Side-chain replacements in a minibinder against KdsC

The target was the bacterial 3-deoxy-D-manno-octulosonate 8-phosphate phosphatase KdsC.

Target sequence: MNYKTKLSSIKLFAFDYDGVFTNGTVYLMPDGSMARTASARDGFAVQWAVKQGLELAVITGGKEEPVRWRMEGLGVKEVHLGASDKLAAVRALAERKRLSLEEIAYMGDDLNDLKALQAVGLSACPFDAVAEVRDVVDWVVPEGGGQGCVRNMIEQAMKLRGLWTSEEGHRW

Starting binder: MKKYKVLNLKEFLESIKNGLKVSAVRLGSGEIKPMTNEEAIALLEKAISDGDTDMEVWRPIKN

Here is the predicted structure of the unmutated complex.
Amino acid sequence: MNYKTKLSSIKLFAFDYDGVFTNGTVYLMPDGSMARTASARDGFAVQWAVKQGLELAVITGGKEEPVRWRMEGLGVKEVHLGASDKLAAVRALAERKRLSLEEIAYMGDDLNDLKALQAVGLSACPFDAVAEVRDVVDWVVPEGGGQGCVRNMIEQAMKLRGLWTSEEGHRW
Amino acid sequence: MKKYKVLNLKEFLESIKNGLKVSAVRLGSGEIKPMTNEEAIALLEKAISDGDTDMEVWRPIKN
């Protein structure tokens, strides 16, 4: 397994939202409200990574603005809603950031992520991703969607860079 | 940031137990699978047991 070697070359970490930051469950209420669980472990990791200068992005086919508000509240500047073509979204992001696809990590969990997963430098999925995704990614993360899989990638990336345990982060 | 509300998971769970009706759905490869309230409660209780404390609830403001 060579995912740690690839992690050292990654300059942008992109994630699907549902099934990655969540277990894929949405709670719809009669007043039109929507709720999703939010992992505090993932939220800390995202916020800390952004504070330390890591470039993160969220790319989702979902169109709900609350995803943007949560991610922007954690400091993520690249939040792309309504992205039905994940590969096109990743390529556009790479071009705008002047990165090659080899410098991008992508985590996704389902069939609509396959083209993006196969194009990036480091592909990952949560443990409970669909079989077709698990079969093609560089790294099957031990945690399931919404259960810390995002934190696992971020934590390992930051540890390789010596950024995870800085004293400034511990006072957050 | 406007129209954004974060709820504690325990508070959300108590709301469902006290009669808040929800439709819990699982998103996958284009398939929407409804859940019963009992299944939704079990998922939330598991999340709390696993140490998760946050729930994002977005409510449209009615005029």
């Amino acid at each position: 397994m060579n995912y740690k070697t690839k992690l050292s070359s990654i300059k942008l970490f992109a994630f699907d939202y549902d099934g990655v930051f969540t277990n894929g469950t949405v709670y719809l209420m009669p007043d039109g409200s929507m709720a999703r669980t939010a992992s505090a472990r993932d939220g800390f990791a995202v916020q800390w990574a952004v504070k330390q200068g890591l470039e993160l992005a969220v790319i989702t086919g979902g169109k709900e603005e609350p995803v943007r508000w949560r991610m922007e509240g954690l400091g993520v500047k690249e939040v792309h809603l309504g992205a039905s073509d994940k590969l096109a979204a990743v390529r556009a992001l790479a071009e705008r950031k002047r990165l090659s696809l080899e410098e991008i990590a992508y985590m996704g969990d389902d069939l609509n992520d396959l083209k993006a997963l196969q194009a990036v430098g480091l592909s990952a999925c949560p443990f409970d991703a669909v079989a077709e995704v698990r079969d093609v990614v560089d790294w099957v993360v031990p945690e399931g969607g919404g259960q810390g899989c995002v934190r696992n990638m971020i934590e390992q990336a930051m540890k390789l860079r010596g950024l995870w345990t800085s004293e400034e982060g511990h006072r957050w | 940031m406007k129209k954004y509300k974060v709820l504690n998971l325990k508070e959300f769970l108590e709301s469902i137990k006290n009669g808040l009706k929800v439709s819990a759905v699982r998103l996958g490869s284009g398939e929407i699978k409804p859940m019963t309230n009992e299944e939704a409660i079990a998922l939330l209780e598991k999340a709390i047991s696993d140490g998760d404390t946050d729930m994002e609830v977005w409510r449209p403001i009615k005029n």

None of these binders was made or tested, and every structure and binding effect is a prediction.

We began with K21R/L44S. The binder's K21, in a loop, grazed target L28, M29 and P30, while L44, in its second helix, rested on target Y27. The pair was predicted to impair binding, and the starting design remained the running best. No reliable pose emerged, though serine may have removed useful hydrophobic cover from target Y27.

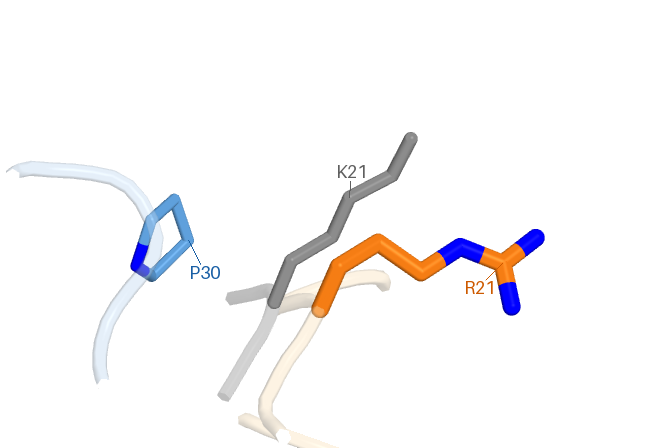
K21R near target P30, with the old side chain in gray, the new one in orange and the target in blue. In every panel, a dashed line is a polar contact in that particular model; the discussion ignores those that don't recur across predictions.

Round two tried L27V/W58V. In the binder's second strand, L27 touched target D18 and V26 and paired backbones with G24. In its fourth strand, W58 lay against target P66, W69 and R70. Predicted binding was about the same, and neither replacement was kept. Binder V27 preserved leucine's contacts, while V58 reached only target P66, suggesting that tryptophan's bulk was dispensable.

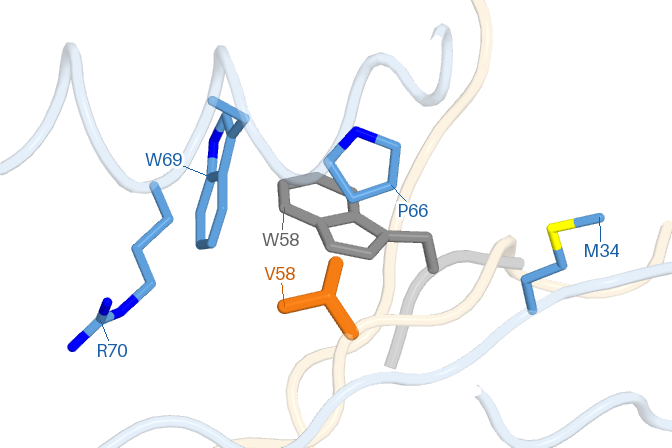
W58V beside target M34, P66, W69 and R70.

Next came A24N/V25F, both in the second strand. Binder A24 touched target Y27, and V25 met target V26 through both packing and backbone hydrogen bonding. The replacements were expected to hurt and were dropped. The variant could not be placed reliably, perhaps because larger side chains crowded the paired strands.

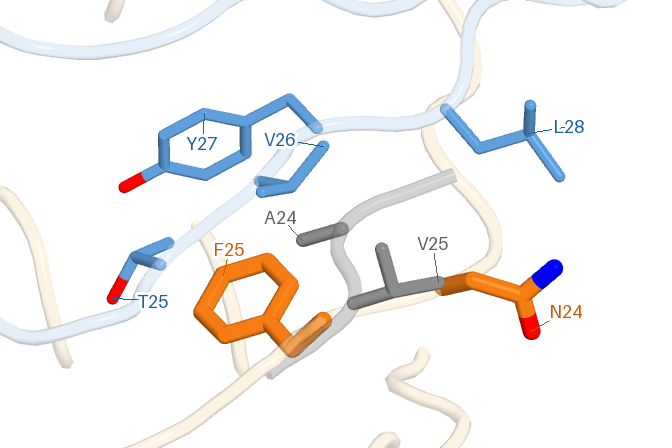
A24N and V25F along target T25, V26, Y27 and L28.

In round four, F12I/D52T changed a first-helix residue lying on target Y27 and M29, and a loop residue with no lasting target contact. The modelled interface deteriorated, so the starting design stood. There was no dependable pose to inspect, and loss of the aromatic packing was only one possible cause.

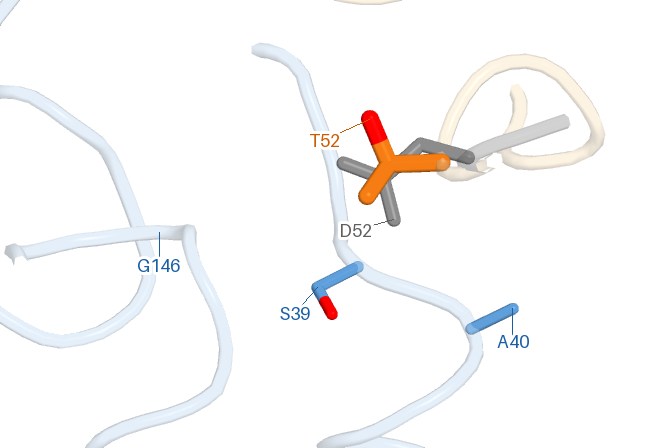
D52T near target S39, A40 and G146.

Round five combined M55T/W58I in the fourth strand, where M55 touched target T37 and W58 covered target P66, W69 and R70. This was predicted to improve binding greatly, and the variant became the running best. Binder T55 still touched target T37. Binder I58 kept tryptophan's partners and added packing against target A38 and a backbone hydrogen bond with R36. Isoleucine may have let the strands close up while reaching farther than valine, though its share could not be separated from threonine's.

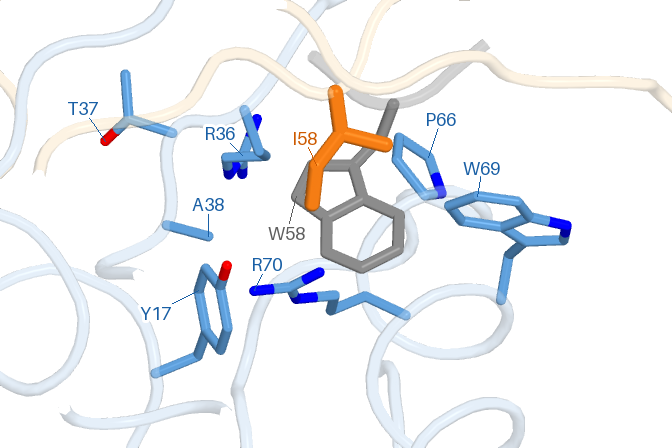
W58I among target R36, A38, P66, W69 and R70, with the old binder laid onto the new pose.

On that background, round six tested Y4D/L27Y. Binder Y4, in the first strand, touched target E65, P66 and W69, and L27 still met target D18, G24 and V26. Expected to hurt, the pair was set aside. Binder D4 lost target E65, and binder Y27 lost target D18. Aspartate may have been repelled by the nearby glutamate, or the new ring may have fitted poorly.

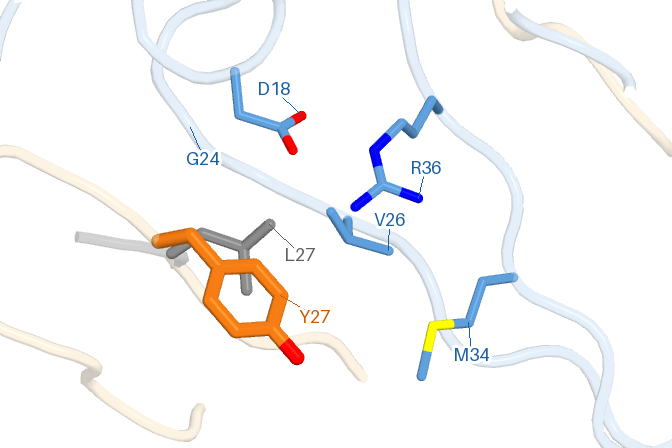
L27Y beside target D18, G24, V26, M34 and R36.

Round seven brought L20M/R26L. The binder's loop residue L20 lay on target M29 and P30, and its second-strand R26 on target N23 and G24. The modelled interface deteriorated, and the running best held. Binder L26 packed and paired backbones with target V26, but M20 only brushed target M29. Looser loop packing may have outweighed the new strand contact.

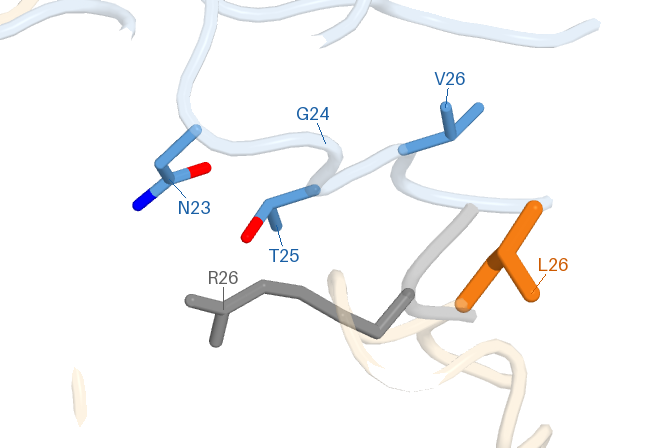
R26L along target N23, G24, T25 and V26.

In round eight, R26W/V57S replaced the same arginine, next to target N23 and G24, and a fourth-strand valine that skimmed target A35, R36 and T37. Binding was predicted to be severely impaired, and both were discarded. No trustworthy pose was available to explain it. Tryptophan may have been too bulky, or serine may have weakened the strand.

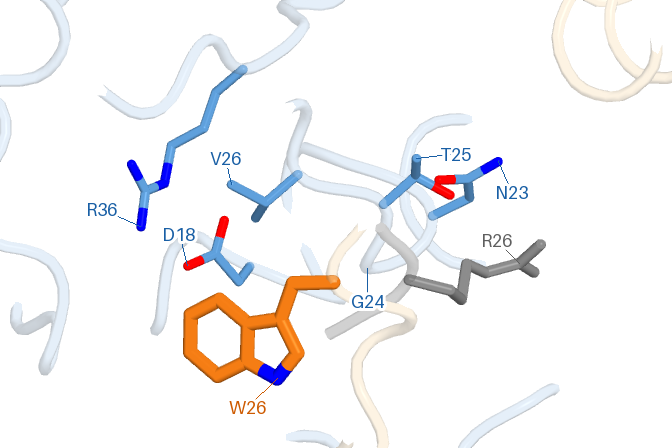
R26W among target D18, N23, G24, V26 and R36.

Round nine was R26E/D54L. Binder R26 again started on target N23 and G24. The loop residue D54 packed and hydrogen-bonded with target S39, A40 and R41, and formed a salt bridge with R41. The pair was expected to hurt badly and was not kept. The binder shifted: E26 had no stable partner, L54 merely grazed target A35 and R36, and Y4 left target E65, P66 and W69. Leucine could not reproduce aspartate's polar network, a plausible cause alongside the charge reversal at binder position 26.

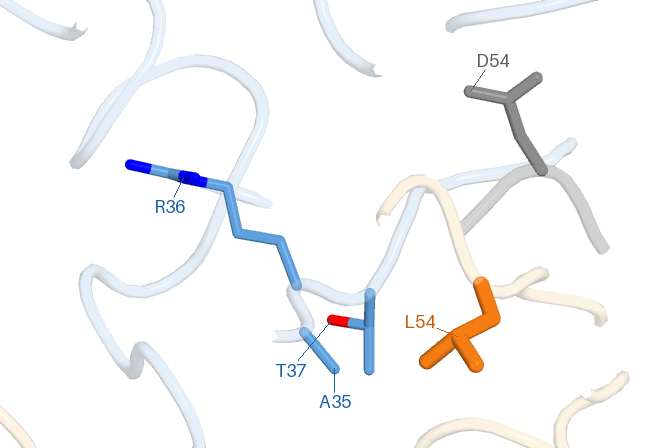
D54L near target A35, R36 and T37, with the old binder laid onto the new pose.

The tenth round paired L27F/I58K. Binder L27 contacted target D18, G24 and V26, while I58 bonded to the backbone of target R36 and nestled against A38, P66, W69 and R70. The modelled interface deteriorated sharply, leaving the running best in place. The variant had no convincing pose, possibly because a charged lysine was costly in a site suited to hydrophobic packing.

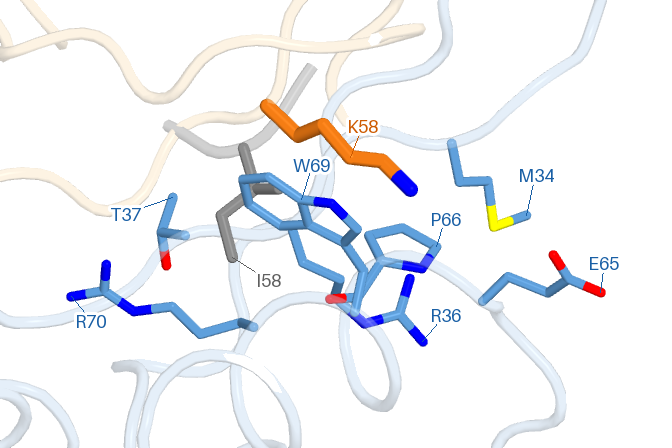
I58K among target R36, P66, W69 and R70, with the variant laid onto the earlier design's pose.

Round eleven tried S23T/R59V. In the second strand, S23 paired backbones with target L28, and in the fourth, R59 leaned on target M29. These replacements were expected to help, and both entered the running best. Binder T23 kept the pairing, added a hydrogen bond to the backbone of target L28 and touched P30, while V59 only brushed target A35. Binder A24 now paired with target L28, as V25 gave up its backbone bond to target V26. The gain may have come from this resettling of the strand.

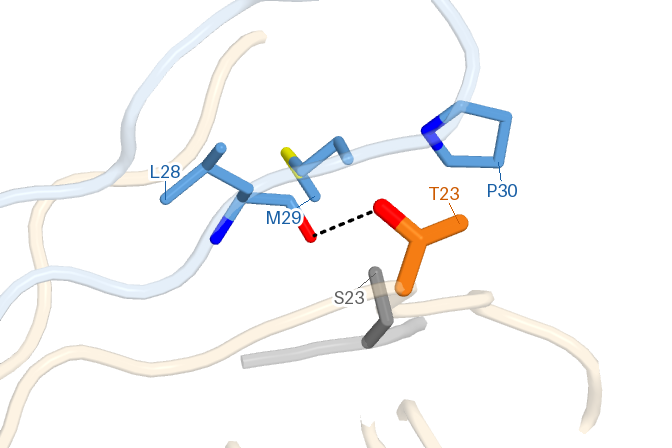
S23T beside target L28, M29 and P30, with the old binder laid onto the new pose.

Then came A24V/L43V. Binder A24 packed and paired with target L28, and L43, in the second helix, lightly touched target Y27. The pair was predicted to impair binding and was dropped. Binder V24 lay on target Y27 instead, V43 had no steady partner, and T23 lost target P30. Valine appeared to undo the strand's new arrangement, suggesting that binder position 24 needed to stay small.

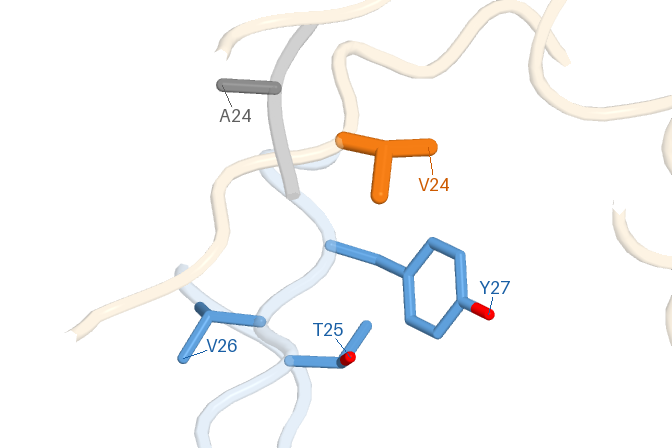
A24V near target T25, V26 and Y27, with the old binder laid onto the new pose.

Round thirteen tested V25Y/G28L. Binder V25 rested on target Y27, and the backbone of the loop residue G28 hydrogen-bonded to target T25. The modelled interface deteriorated, so neither was retained. Binder Y25 packed and paired with target V26, binder L28 grazed target D110, and binder K21 and T23 left target P30. Added bulk may again have displaced the strand.

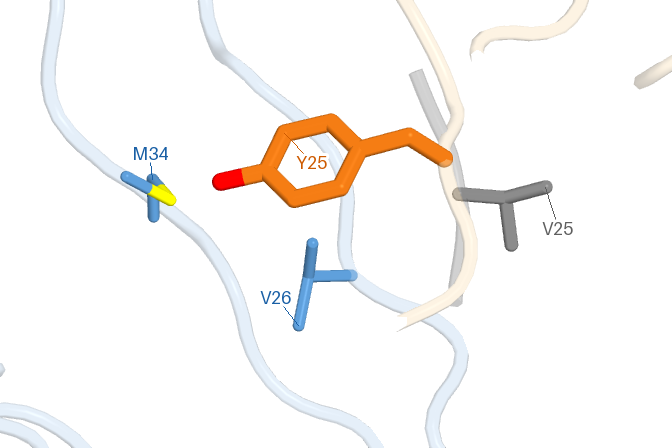
V25Y near target V26 and M34, with the old binder laid onto the new pose.

Round fourteen returned to the fourth strand with E56H/P60Y. Binder E56 paired backbones with target A38, touched A38 and A40, and formed a salt bridge with R70. Binder P60 sat on target M29. Expected binding hardly changed, and the running best stayed. Binder H56 kept only the backbone pairing and Y60 made no lasting contact, while I58 gained packing on target A38. The salt bridge thus seemed dispensable here.

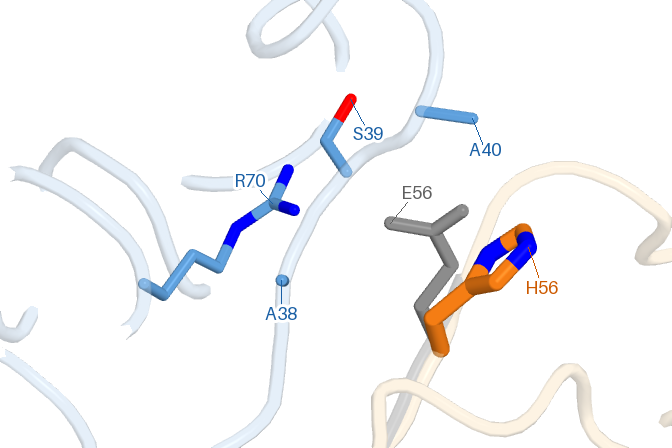
E56H beside target A38, S39, A40 and R70.

In round fifteen, Y4M/E56Y replaced the tyrosine lying on target P66 and W69, and the glutamate engaging target A38, A40 and R70. This was expected to hurt and was not carried forward. Binder M4 touched target E65, P66 and W69. Binder Y56 kept the backbone pairing and target A40 but lost the salt bridge. Histidine had lost it too, so the cause may have lain elsewhere, perhaps in binder K21 and T23 slipping off target P30.

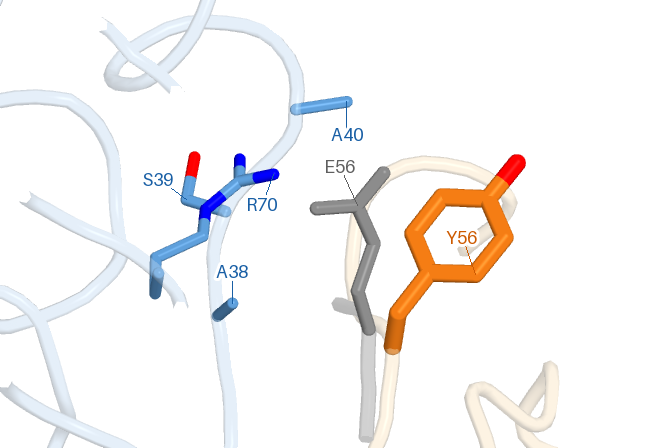
E56Y beside target A38, S39, A40 and R70.

Round sixteen was T23S/R26I. Binder T23 engaged target L28 and P30, while R26 hydrogen-bonded to the backbones of target G24 and V26, close to the like charge of target R36. Predicted binding was essentially unchanged, and the pair was not adopted. Serine kept all of threonine's contacts, hinting that the extra methyl mattered little. Binder I26 paired and packed with target V26, and relief of charge repulsion may have offset the lost bond to target G24.

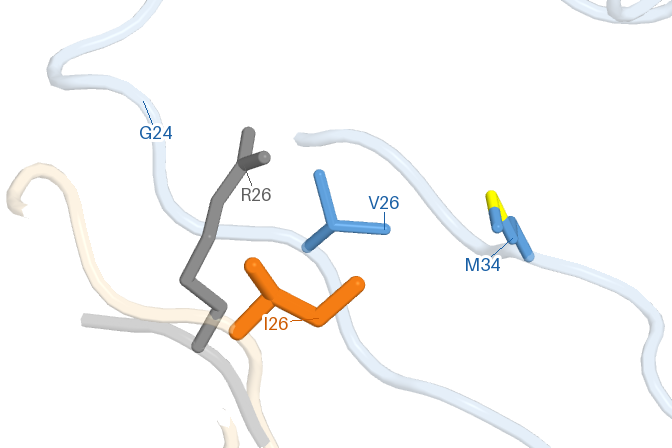
R26I near target G24, V26 and M34.

Round seventeen tried L20D/I32V. Binder L20 lay on target M29, and I32, in the third strand, skimmed target L28. Binding was predicted to be impaired, so the running best stood. Although binder V32 settled against target L28, D20 had no stable contact and P60 also left target M29. Aspartate was probably a poor partner for that hydrophobic methionine.

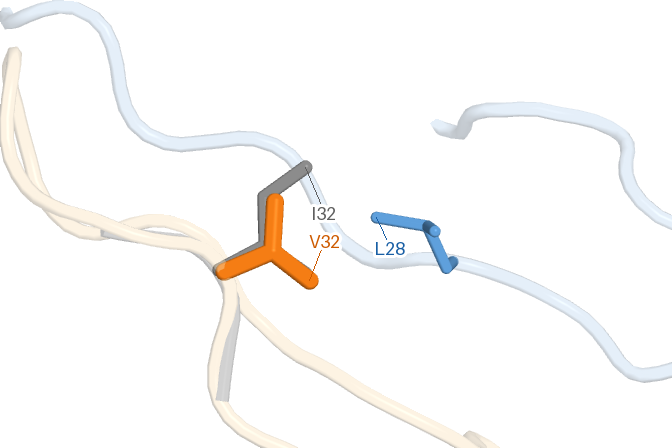
I32V beside target L28.

With V25T/E56D, round eighteen changed the valine on target Y27 and the glutamate contacting target A38, A40 and R70. The modelled interface deteriorated, and both were dropped. Only backbone pairing remained at these positions, binder T25 with target V26 and binder D56 with target A38. The more polar threonine and shorter aspartate may have sacrificed too much packing.

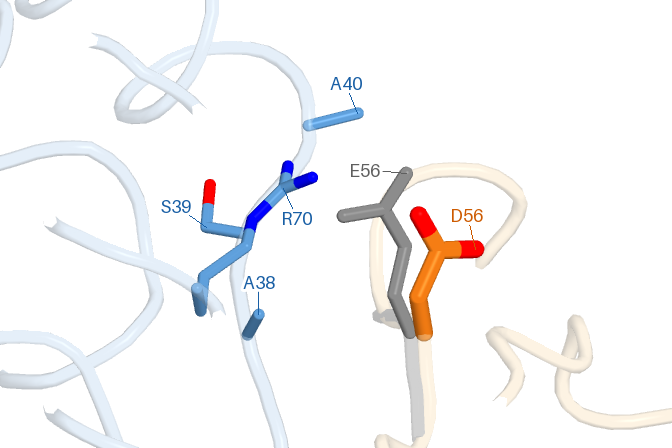
E56D beside target A38, S39, A40 and R70.

Round nineteen tested L27D/G28P. By now binder L27 only brushed target T25, to which the backbone of G28 was hydrogen-bonded. The pair was predicted to improve binding and joined the running best. Binder D27 grazed target G24, and P28 rested on target N23. Binder R26 gained a salt bridge with target D18, and Y4 traded target P66 for R70 and a hydrogen bond to the backbone of W69. Proline may have stiffened the loop in a useful shape, but neither replacement was tried alone.

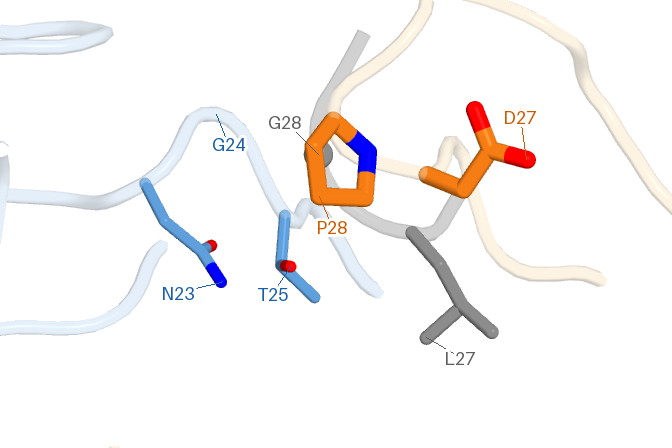
L27D and G28P near target N23, G24 and T25.

That variant was the best overall. It carried S23T/L27D/G28P/M55T/W58I/R59V, had a confidently modelled interface, and was predicted to bind far better than the start.

Final binder: MKKYKVLNLKEFLESIKNGLKVTAVRDPSGEIKPMTNEEAIALLEKAISDGDTDTEVIVPIKN

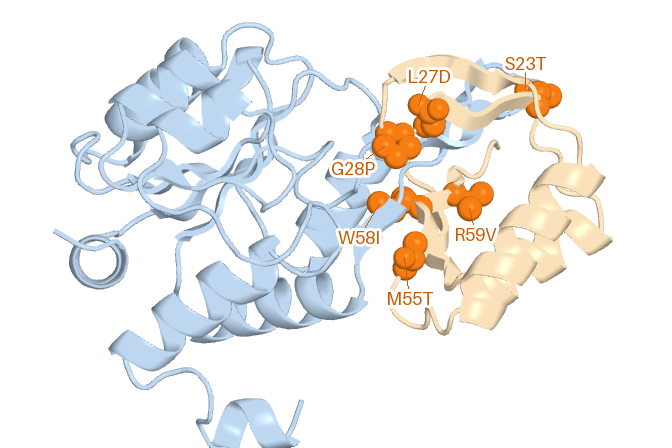
The final complex, with the target in pale blue, the binder in pale orange and side chains that differ from the start as orange spheres.

What, then, did this target want? The predictions favored backbone pairing along two binder strands, with positions 23, 24 and 26 meeting target L28 and V26, and positions 56 and 58 meeting target A38 and R36. On the binder's second strand they favored threonine or serine at 23, alanine at 24, valine at 25 against target Y27, and arginine at 26, where isoleucine also appeared tolerable. Aspartate and proline were favored together at 27 and 28.

Elsewhere in the binder, they favored isoleucine at 58 against target A38, P66 and R70, accompanied by threonine at 55. They also favored keeping aspartate at 54 for target S39 through R41, leucine at 20 for target M29, and aromatic rings at 4 and 12 for target W69 and Y27. They disfavored larger side chains at binder positions 24 and 25, aromatic rings at 26 and 27, acids at 4, 20 and 26, and lysine at 58. Since replacements always came in pairs, each of these single-position preferences remained an inference.